Target, DUF3299 domain-containing protein: MKRFLLICCFMAFMPTHVYALQYEEGADAPTRTLEDFIKDYVDIPKGGLDWKVLGKTKVINVETKDEQGMDLVYQKPEFPEEVKALDKTKIRIKGYMFPLDSDEQQSQFLFGPFPLNCPFQYHVSPALVIEAHTAKDFPIKFSYDPLIIEGTLELVPEDKDLSTFYRLRDIKLIKE

Starting minibinder: MTLLEYVEAADEIVKREGRNGLFNRAFAAYQLGIDDGLTQKELAELSVAAFQYLKEQLRKKNQ

Computed backbone of the complex, before any changes:
Amino acid sequence: MKRFLLICCFMAFMPTHVYALQYEEGADAPTRTLEDFIKDYVDIPKGGLDWKVLGKTKVINVETKDEQGMDLVYQKPEFPEEVKALDKTKIRIKGYMFPLDSDEQQSQFLFGPFPLNCPFQYHVSPALVIEAHTAKDFPIKFSYDPLIIEGTLELVPEDKDLSTFYRLRDIKLIKE
Amino acid sequence: MTLLEYVEAADEIVKREGRNGLFNRAFAAYQLGIDDGLTQKELAELSVAAFQYLKEQLRKKNQ
């Protein structure tokens, strides 16, 4: 049974695939987005960046052809000025680690505002995912709990292979 | 279903739905795992399998 819009996550008490729980929209009712749910999973740590700032990045779908004439499909960012101003600066952000290897200590991982078991994870925009790289000699132990990390933000204008929008480099874990 | 079978099945769904980013491909297997009720540990293992799958595809493409 395919997952639908986020009404199930918002209602929390519906464990079954109940199609009638789509968010009902009246003429003057606001439409909820995934960014509205970030605050339910992470707060903004002291001196930290709000995920909603990164979320202002527009997602551009690119459909083109490679050198052999085969379809090449990926996404790339259109960064607003507020996000451009963060390039090559040190930022602090709270989120969840997605491991990329089987080691207990992680030197690189994906980082986002929602936990692994979040039912709408598939629908999370690439604008809300960071490719994270730790400082040399400071790998971070995998945890299911949210982490506060700090590092140098690198904006990636075009990554045809993974559609990465951001890298965070020289990351260290911040203890609250 | 094996972790690789999840990743491959999810990749077919992403292609049919017109979701064009490799991040959508990397996370599509999570949705199948969530629907099947995989634990947080199993979902973490699935994330590793999905990323290894994408790296292998990139390696073959680049020689």

All structures and effects on binding were computed, so they are presumably reasonable guesses rather than measurements.

## Variant 1: p.Val48Phe

Binder Val48, in helix 3, lay against target Pro99, Leu100 and Asp101. The predicted interaction of the p.Val48Phe variant lost a great deal of strength against the starting design, which remained the reference, meaning the best design so far. The variant could not be placed reliably on the target. The aromatic ring was probably too large for the space valine occupied.

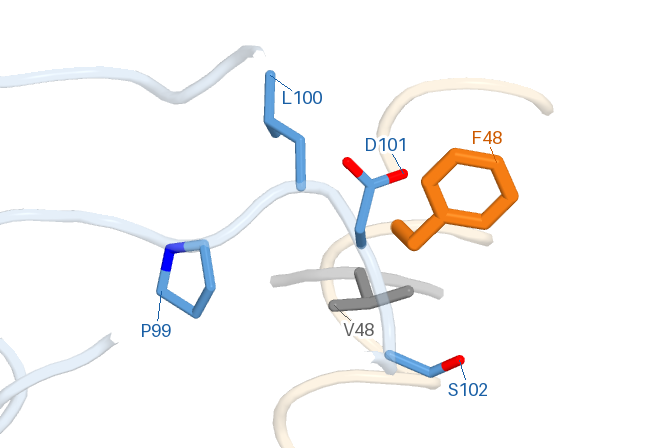
Binder p.Val48Phe beside target Pro99, Leu100 and Asp101, with the old side chain gray, the new one orange and target residues blue. Dashes in these pictures mark polar contacts in a single prediction; the discussion ignores those that don't recur across predictions.

## Variant 2: p.Gln40Asp and p.Leu58Asp

In helix 3, binder Gln40 contacted target Asn117 and Tyr144, while binder Leu58 met target Asp161 and Leu162. With aspartate at both positions, predicted binding went down, and the reference stood. No dependable binding arrangement emerged. Repulsion from target Asp161 or shorter reach at binder position 40 could have contributed, but the substitutions were not tested separately.

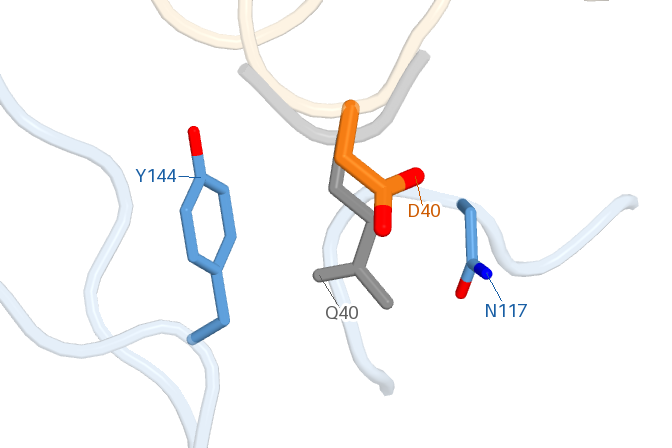
Binder p.Gln40Asp with target Asn117 and Tyr144.

## Variant 3: p.Phe23Ile

Binder Phe23, in helix 2, rested on target Val129. Introducing p.Phe23Ile improved the predicted affinity, and this variant became the reference. The binder shifted, and Ile23 reached target Pro126 as well as Val129. Binder Asn24 gained a hydrogen bond to target Gln75, and binder Phe27 met target Val124. The smaller, branched side chain may have let the helix settle more snugly.

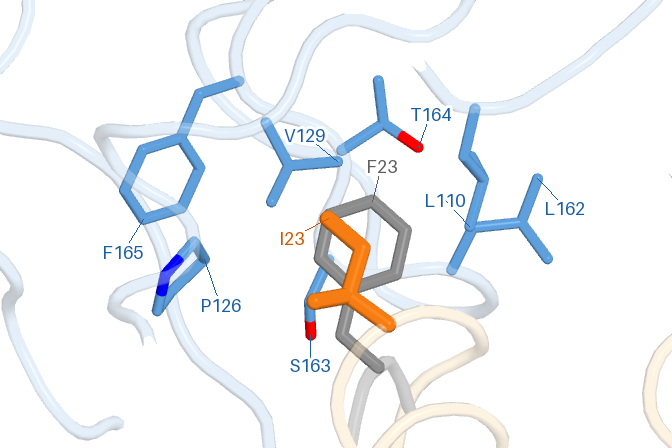
Binder p.Phe23Ile among target Leu110, Pro126, Val129 and Thr164.

## Variant 4: p.Gly21Thr

Binder Gly21, in the loop before helix 2, only grazed target Asp161, Leu162 and Ser163. The modelled interaction of the p.Gly21Thr variant was weaker than that of the reference, which was retained. Thr21 lay against target Val73 and Tyr74. Some contacts formed elsewhere, but those with target Val129, Gln75 and Val124 made by binder Ile23, Asn24 and Phe27 disappeared, suggesting that the added side chain displaced the neighboring helix.

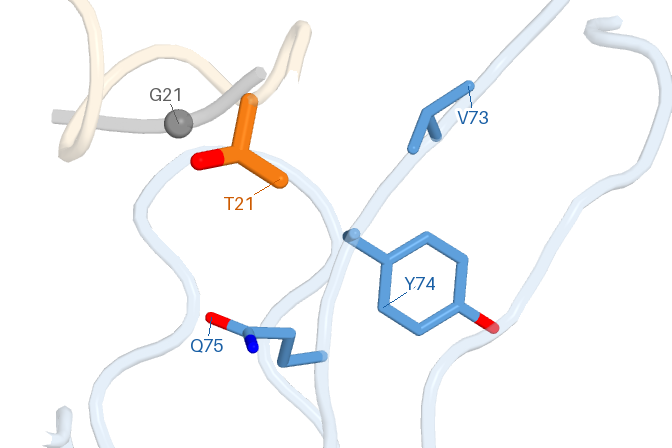
Binder p.Gly21Thr near target Val73, Tyr74 and Gln75, with the old binder overlaid on the new pose.

## Variant 5: p.Val14Lys

Binder Val14, in helix 1, made marginal contact with target Tyr122. With p.Val14Lys, predicted binding fell far below the reference, and the substitution was dropped. Lys14 found no stable partner on the target. Binder Glu17 and Ala28 lost target Tyr122, although Phe27 gained it, and binder Gln31 lost its hydrogen bond to the target Gln121 backbone. A long, charged side chain probably disturbed the seating of the tyrosine.

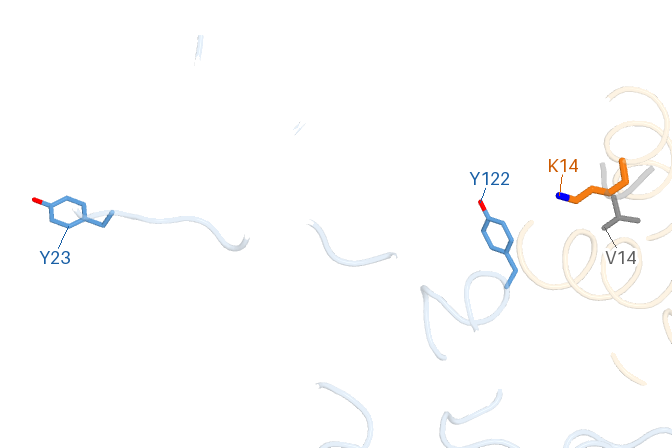
Binder p.Val14Lys with target Tyr23 and Tyr122.

## Variant 6: p.Tyr30Leu

Binder Tyr30, in helix 2, packed against target Phe98, Leu116 and Gln121. Introducing p.Tyr30Leu greatly improved the computed affinity, and it joined p.Phe23Ile in the reference. Leu30 kept the same partners, while binder Ile23 gained target Leu110 and binder Phe27 gained target Tyr122. Leucine likely fitted this largely nonpolar patch better than the bulkier tyrosine, whose hydroxyl can be costly to bury.

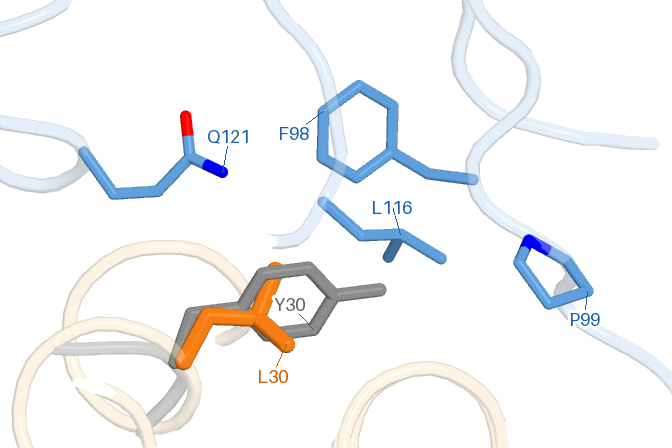
Binder p.Tyr30Leu against target Phe98, Leu116 and Gln121.

## Variant 7: p.Gly21Thr with Leu30

In the updated reference, binder Gly21 still skimmed target Asp161, Leu162 and Ser163. The predicted interaction again lost strength with p.Gly21Thr, which was set aside. Thr21 now contacted target Tyr74 and Gln75. Binder Asn20 lost its backbone hydrogen bond to target Ser163, and binder Leu22 lost both its backbone bond to target Leu162 and its contact with Leu110. Both threonine variants suggested that this loop needed glycine's small size or backbone freedom.

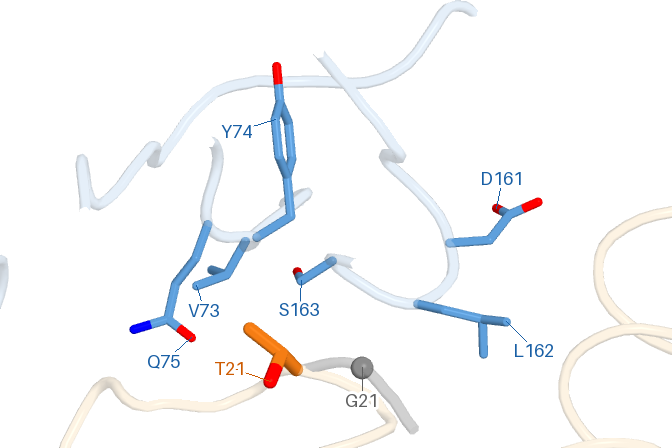
Binder p.Gly21Thr with target Tyr74, Gln75, Leu162 and Ser163.

## Variant 8: p.Leu43Asp

Binder Leu43, in helix 3, sat against target Leu116 and Asn117. With p.Leu43Asp, modelled binding dropped sharply, leaving the reference unchanged. Asp43 hardly reached either residue, and binder Leu22 lost target Leu110. The likely cost came from removing nonpolar packing and putting a charge, which prefers water, beside a target leucine.

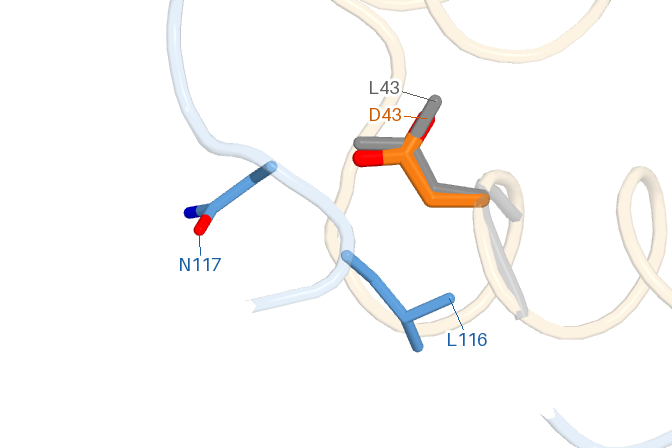
Binder p.Leu43Asp near target Leu116 and Asn117, with the old binder overlaid on the new pose.

## Variant 9: p.Lys41Tyr

Binder Lys41, in helix 3, just brushed target Tyr144. Introducing p.Lys41Tyr conserved the predicted affinity, and the reference was kept. Tyr41 made the same glancing contact, so this position probably lay too far toward the rim for an aromatic ring to add useful packing.

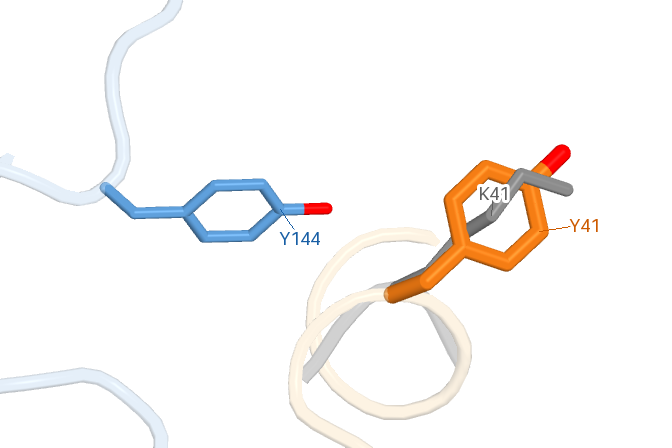
Binder p.Lys41Tyr beside target Tyr144.

## Variant 10: p.Arg19Met and p.Ala44Met

Binder loop residue Arg19 lay against target Tyr122 and hydrogen-bonded to its backbone, while binder Ala44, in helix 3, touched target Phe142. The computed interaction of the double methionine variant was far weaker than that of the reference, and neither substitution was kept.

Met19 had no consistent target contact, Met44 reached target Pro99, Phe142 and Tyr144, and binder Ile13 and Phe27 lost target Tyr122. Loosening around that tyrosine, crowding at binder position 44, or both could have been responsible.

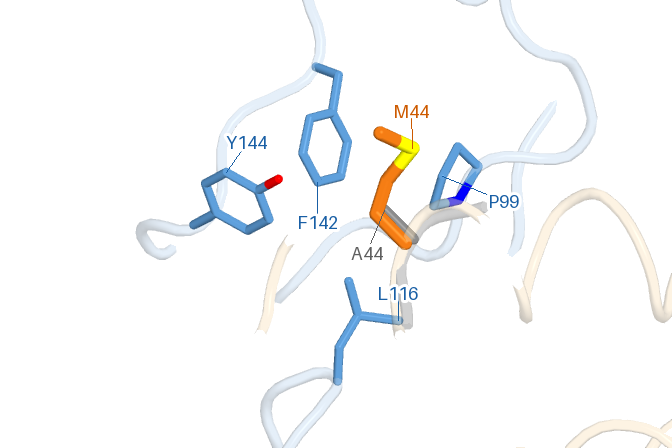
Binder p.Ala44Met among target Pro99, Phe142 and Tyr144.

## Variant 11: p.Ala26Met and p.Lys61Arg

Binder Ala26, in helix 2, scarcely reached target Leu110, and binder Lys61, in helix 3, formed a salt bridge with target Asp161. With both substitutions, predicted binding went up, and the pair entered the reference.

Met26 packed against target Phe98 and Leu110, while Arg61 gave up the salt bridge and only grazed target Leu72. Binder Ile23 traded target Leu110 for Thr164, and binder Glu17 added packing against target Tyr122. Methionine plausibly filled a hydrophobic gap, although its contribution was not isolated.

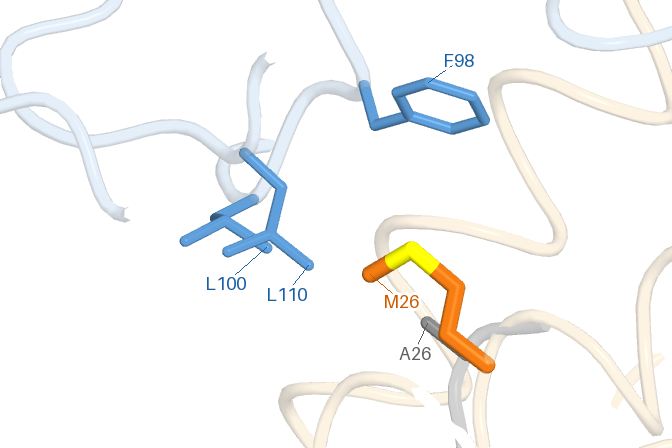
Binder p.Ala26Met with target Phe98, Leu100 and Leu110.

## Variant 12: p.Asn24Ser

Binder Asn24, in helix 2, hydrogen-bonded to target Gln75. Introducing p.Asn24Ser left the expected affinity about the same, so the reference stood. Ser24 preserved the bond, binder Asn20 gained packing against target Val73, and binder Phe27 lost target Tyr122. A hydroxyl apparently served as well as an amide here.

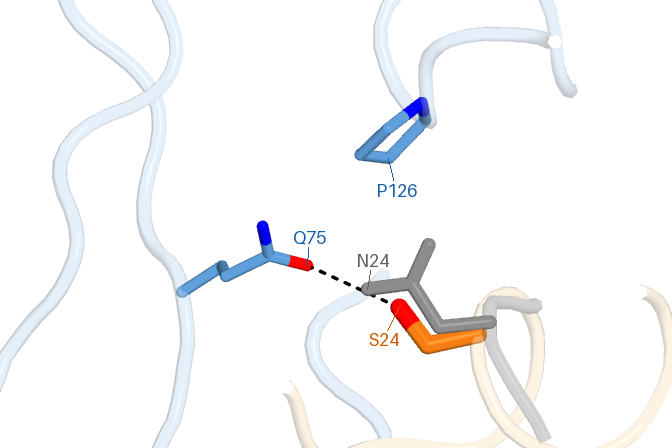
Binder p.Asn24Ser near target Gln75 and Pro126.

## Variant 13: p.Leu22Phe

Binder Leu22, at the start of helix 2, contacted target Leu110 and Leu162 and shared a backbone hydrogen bond with the latter. The p.Leu22Phe variant roughly kept the predicted strength of the reference and was not adopted. Phe22 retained both packing partners without that bond, while binder Asn24 gained target Pro126 and binder Leu54 gained target Leu162. Added packing may have offset the lost hydrogen bonding.

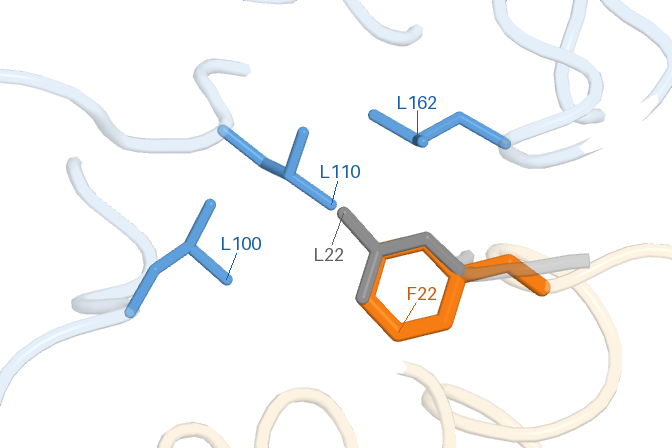
Binder p.Leu22Phe among target Leu100, Leu110 and Leu162.

## Variant 14: p.Glu17Ile and p.Phe51Trp

Binder Glu17, in helix 1, both packed against and hydrogen-bonded to target Tyr122, and binder Phe51, in helix 3, rested on target Leu100. With this pair, computed binding went down, and the reference was retained.

Trp51 still met target Leu100, but Ile17 held no lasting target contact, and binder Ile13 and Arg19 lost target Tyr122. Isoleucine's side chain cannot hydrogen-bond, which may have loosened that site, though a penalty from tryptophan's bulk could not be excluded.

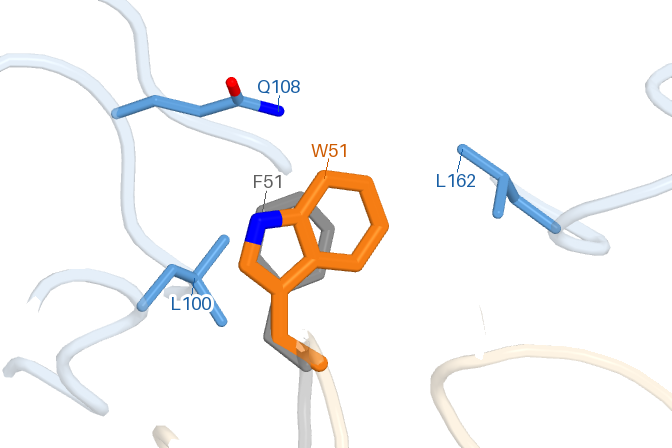
Binder p.Phe51Trp with target Leu100, Gln108 and Leu162.

## Variant 15: p.Asn24Arg

Binder Asn24 still supplied its hydrogen bond to target Gln75. Introducing p.Asn24Arg conserved the modelled affinity, and asparagine stayed in the reference. Arg24 kept the bond, touched target Pro126 and formed a salt bridge with target Glu25. Binder Arg19 also paired with that glutamate but lost its bond to the target Tyr122 backbone. This exchange, or the cost of immobilizing a long side chain, may have cancelled any gain.

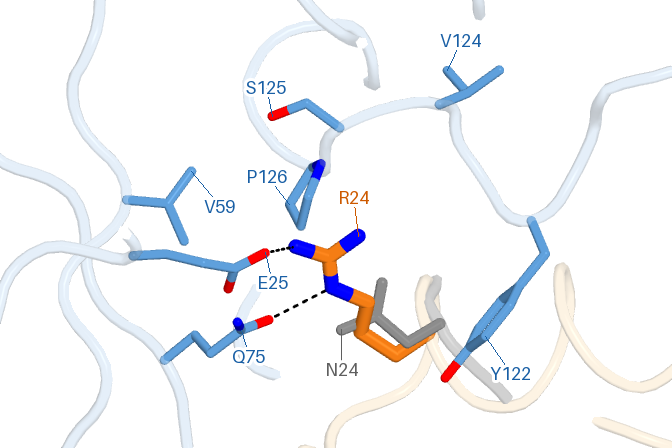
Binder p.Asn24Arg near target Glu25, Gln75 and Pro126.

## Variant 16: p.Arg19Lys and p.Arg61Leu

Binder Arg19 held target Tyr122 through packing and a hydrogen bond to its backbone, while binder Arg61 lightly touched target Leu72. The predicted interaction of the double variant about matched the reference, which remained in place. Lys19 only skimmed target Gln75 and Tyr122, and Leu61 had no persistent partner. The contacts did not explain why losing the Arg19 interactions cost so little.

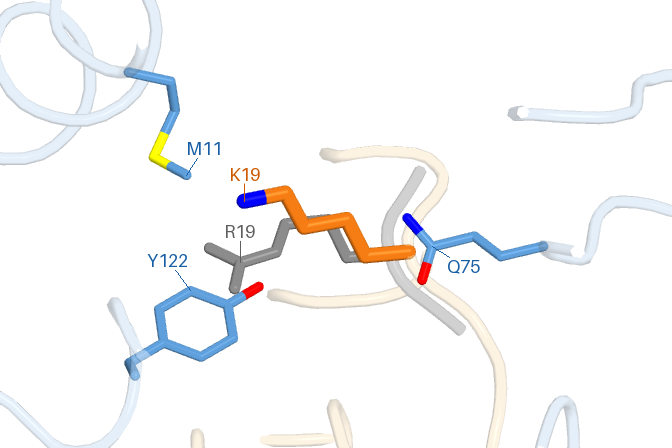
Binder p.Arg19Lys with target Met11, Gln75 and Tyr122.

## The best design

Variant 11 was the best overall, with far better predicted binding than the start and a confidently modelled interface. It carried p.Phe23Ile, p.Ala26Met, p.Tyr30Leu and p.Lys61Arg.

Final sequence: MTLLEYVEAADEIVKREGRNGLINRMFAALQLGIDDGLTQKELAELSVAAFQYLKEQLRKRNQ

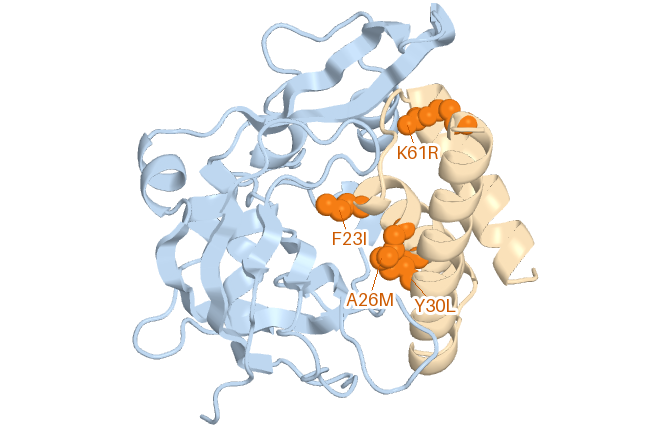
The final complex, with the target pale blue, the binder pale orange and side chains that differ from the start as orange spheres.

## What the predictions favored

The predictions favored well-fitted nonpolar side chains along binder helix 2, facing target Phe98, Leu110, Leu116 and Val129. Aliphatic Ile23 and Leu30 outperformed the aromatic residues they replaced, and Met26 and Phe27 completed this surface. On binder helix 3, the preferred design kept a hydrophobic Leu43 and a compact Val48, with Ser47 hydrogen-bonded to the target Pro99 backbone.

Target Tyr122 appeared to be a second anchor, surrounded by binder Ile13, Val14, Glu17, Arg19, Phe27, Ala28 and Gln31, which combined nonpolar packing with hydrogen bonds. Elsewhere the binder had more latitude: position 24 accepted different hydrogen-bonding side chains, position 22 took leucine or phenylalanine, and position 41 took lysine or tyrosine.

The predictions argued against lysine at binder position 14, aspartate at 43, phenylalanine at 48 and threonine in place of Gly21. They also disfavored the pairs Asp40 with Asp58, Met19 with Met44, and Ile17 with Trp51, without showing which member of each was responsible.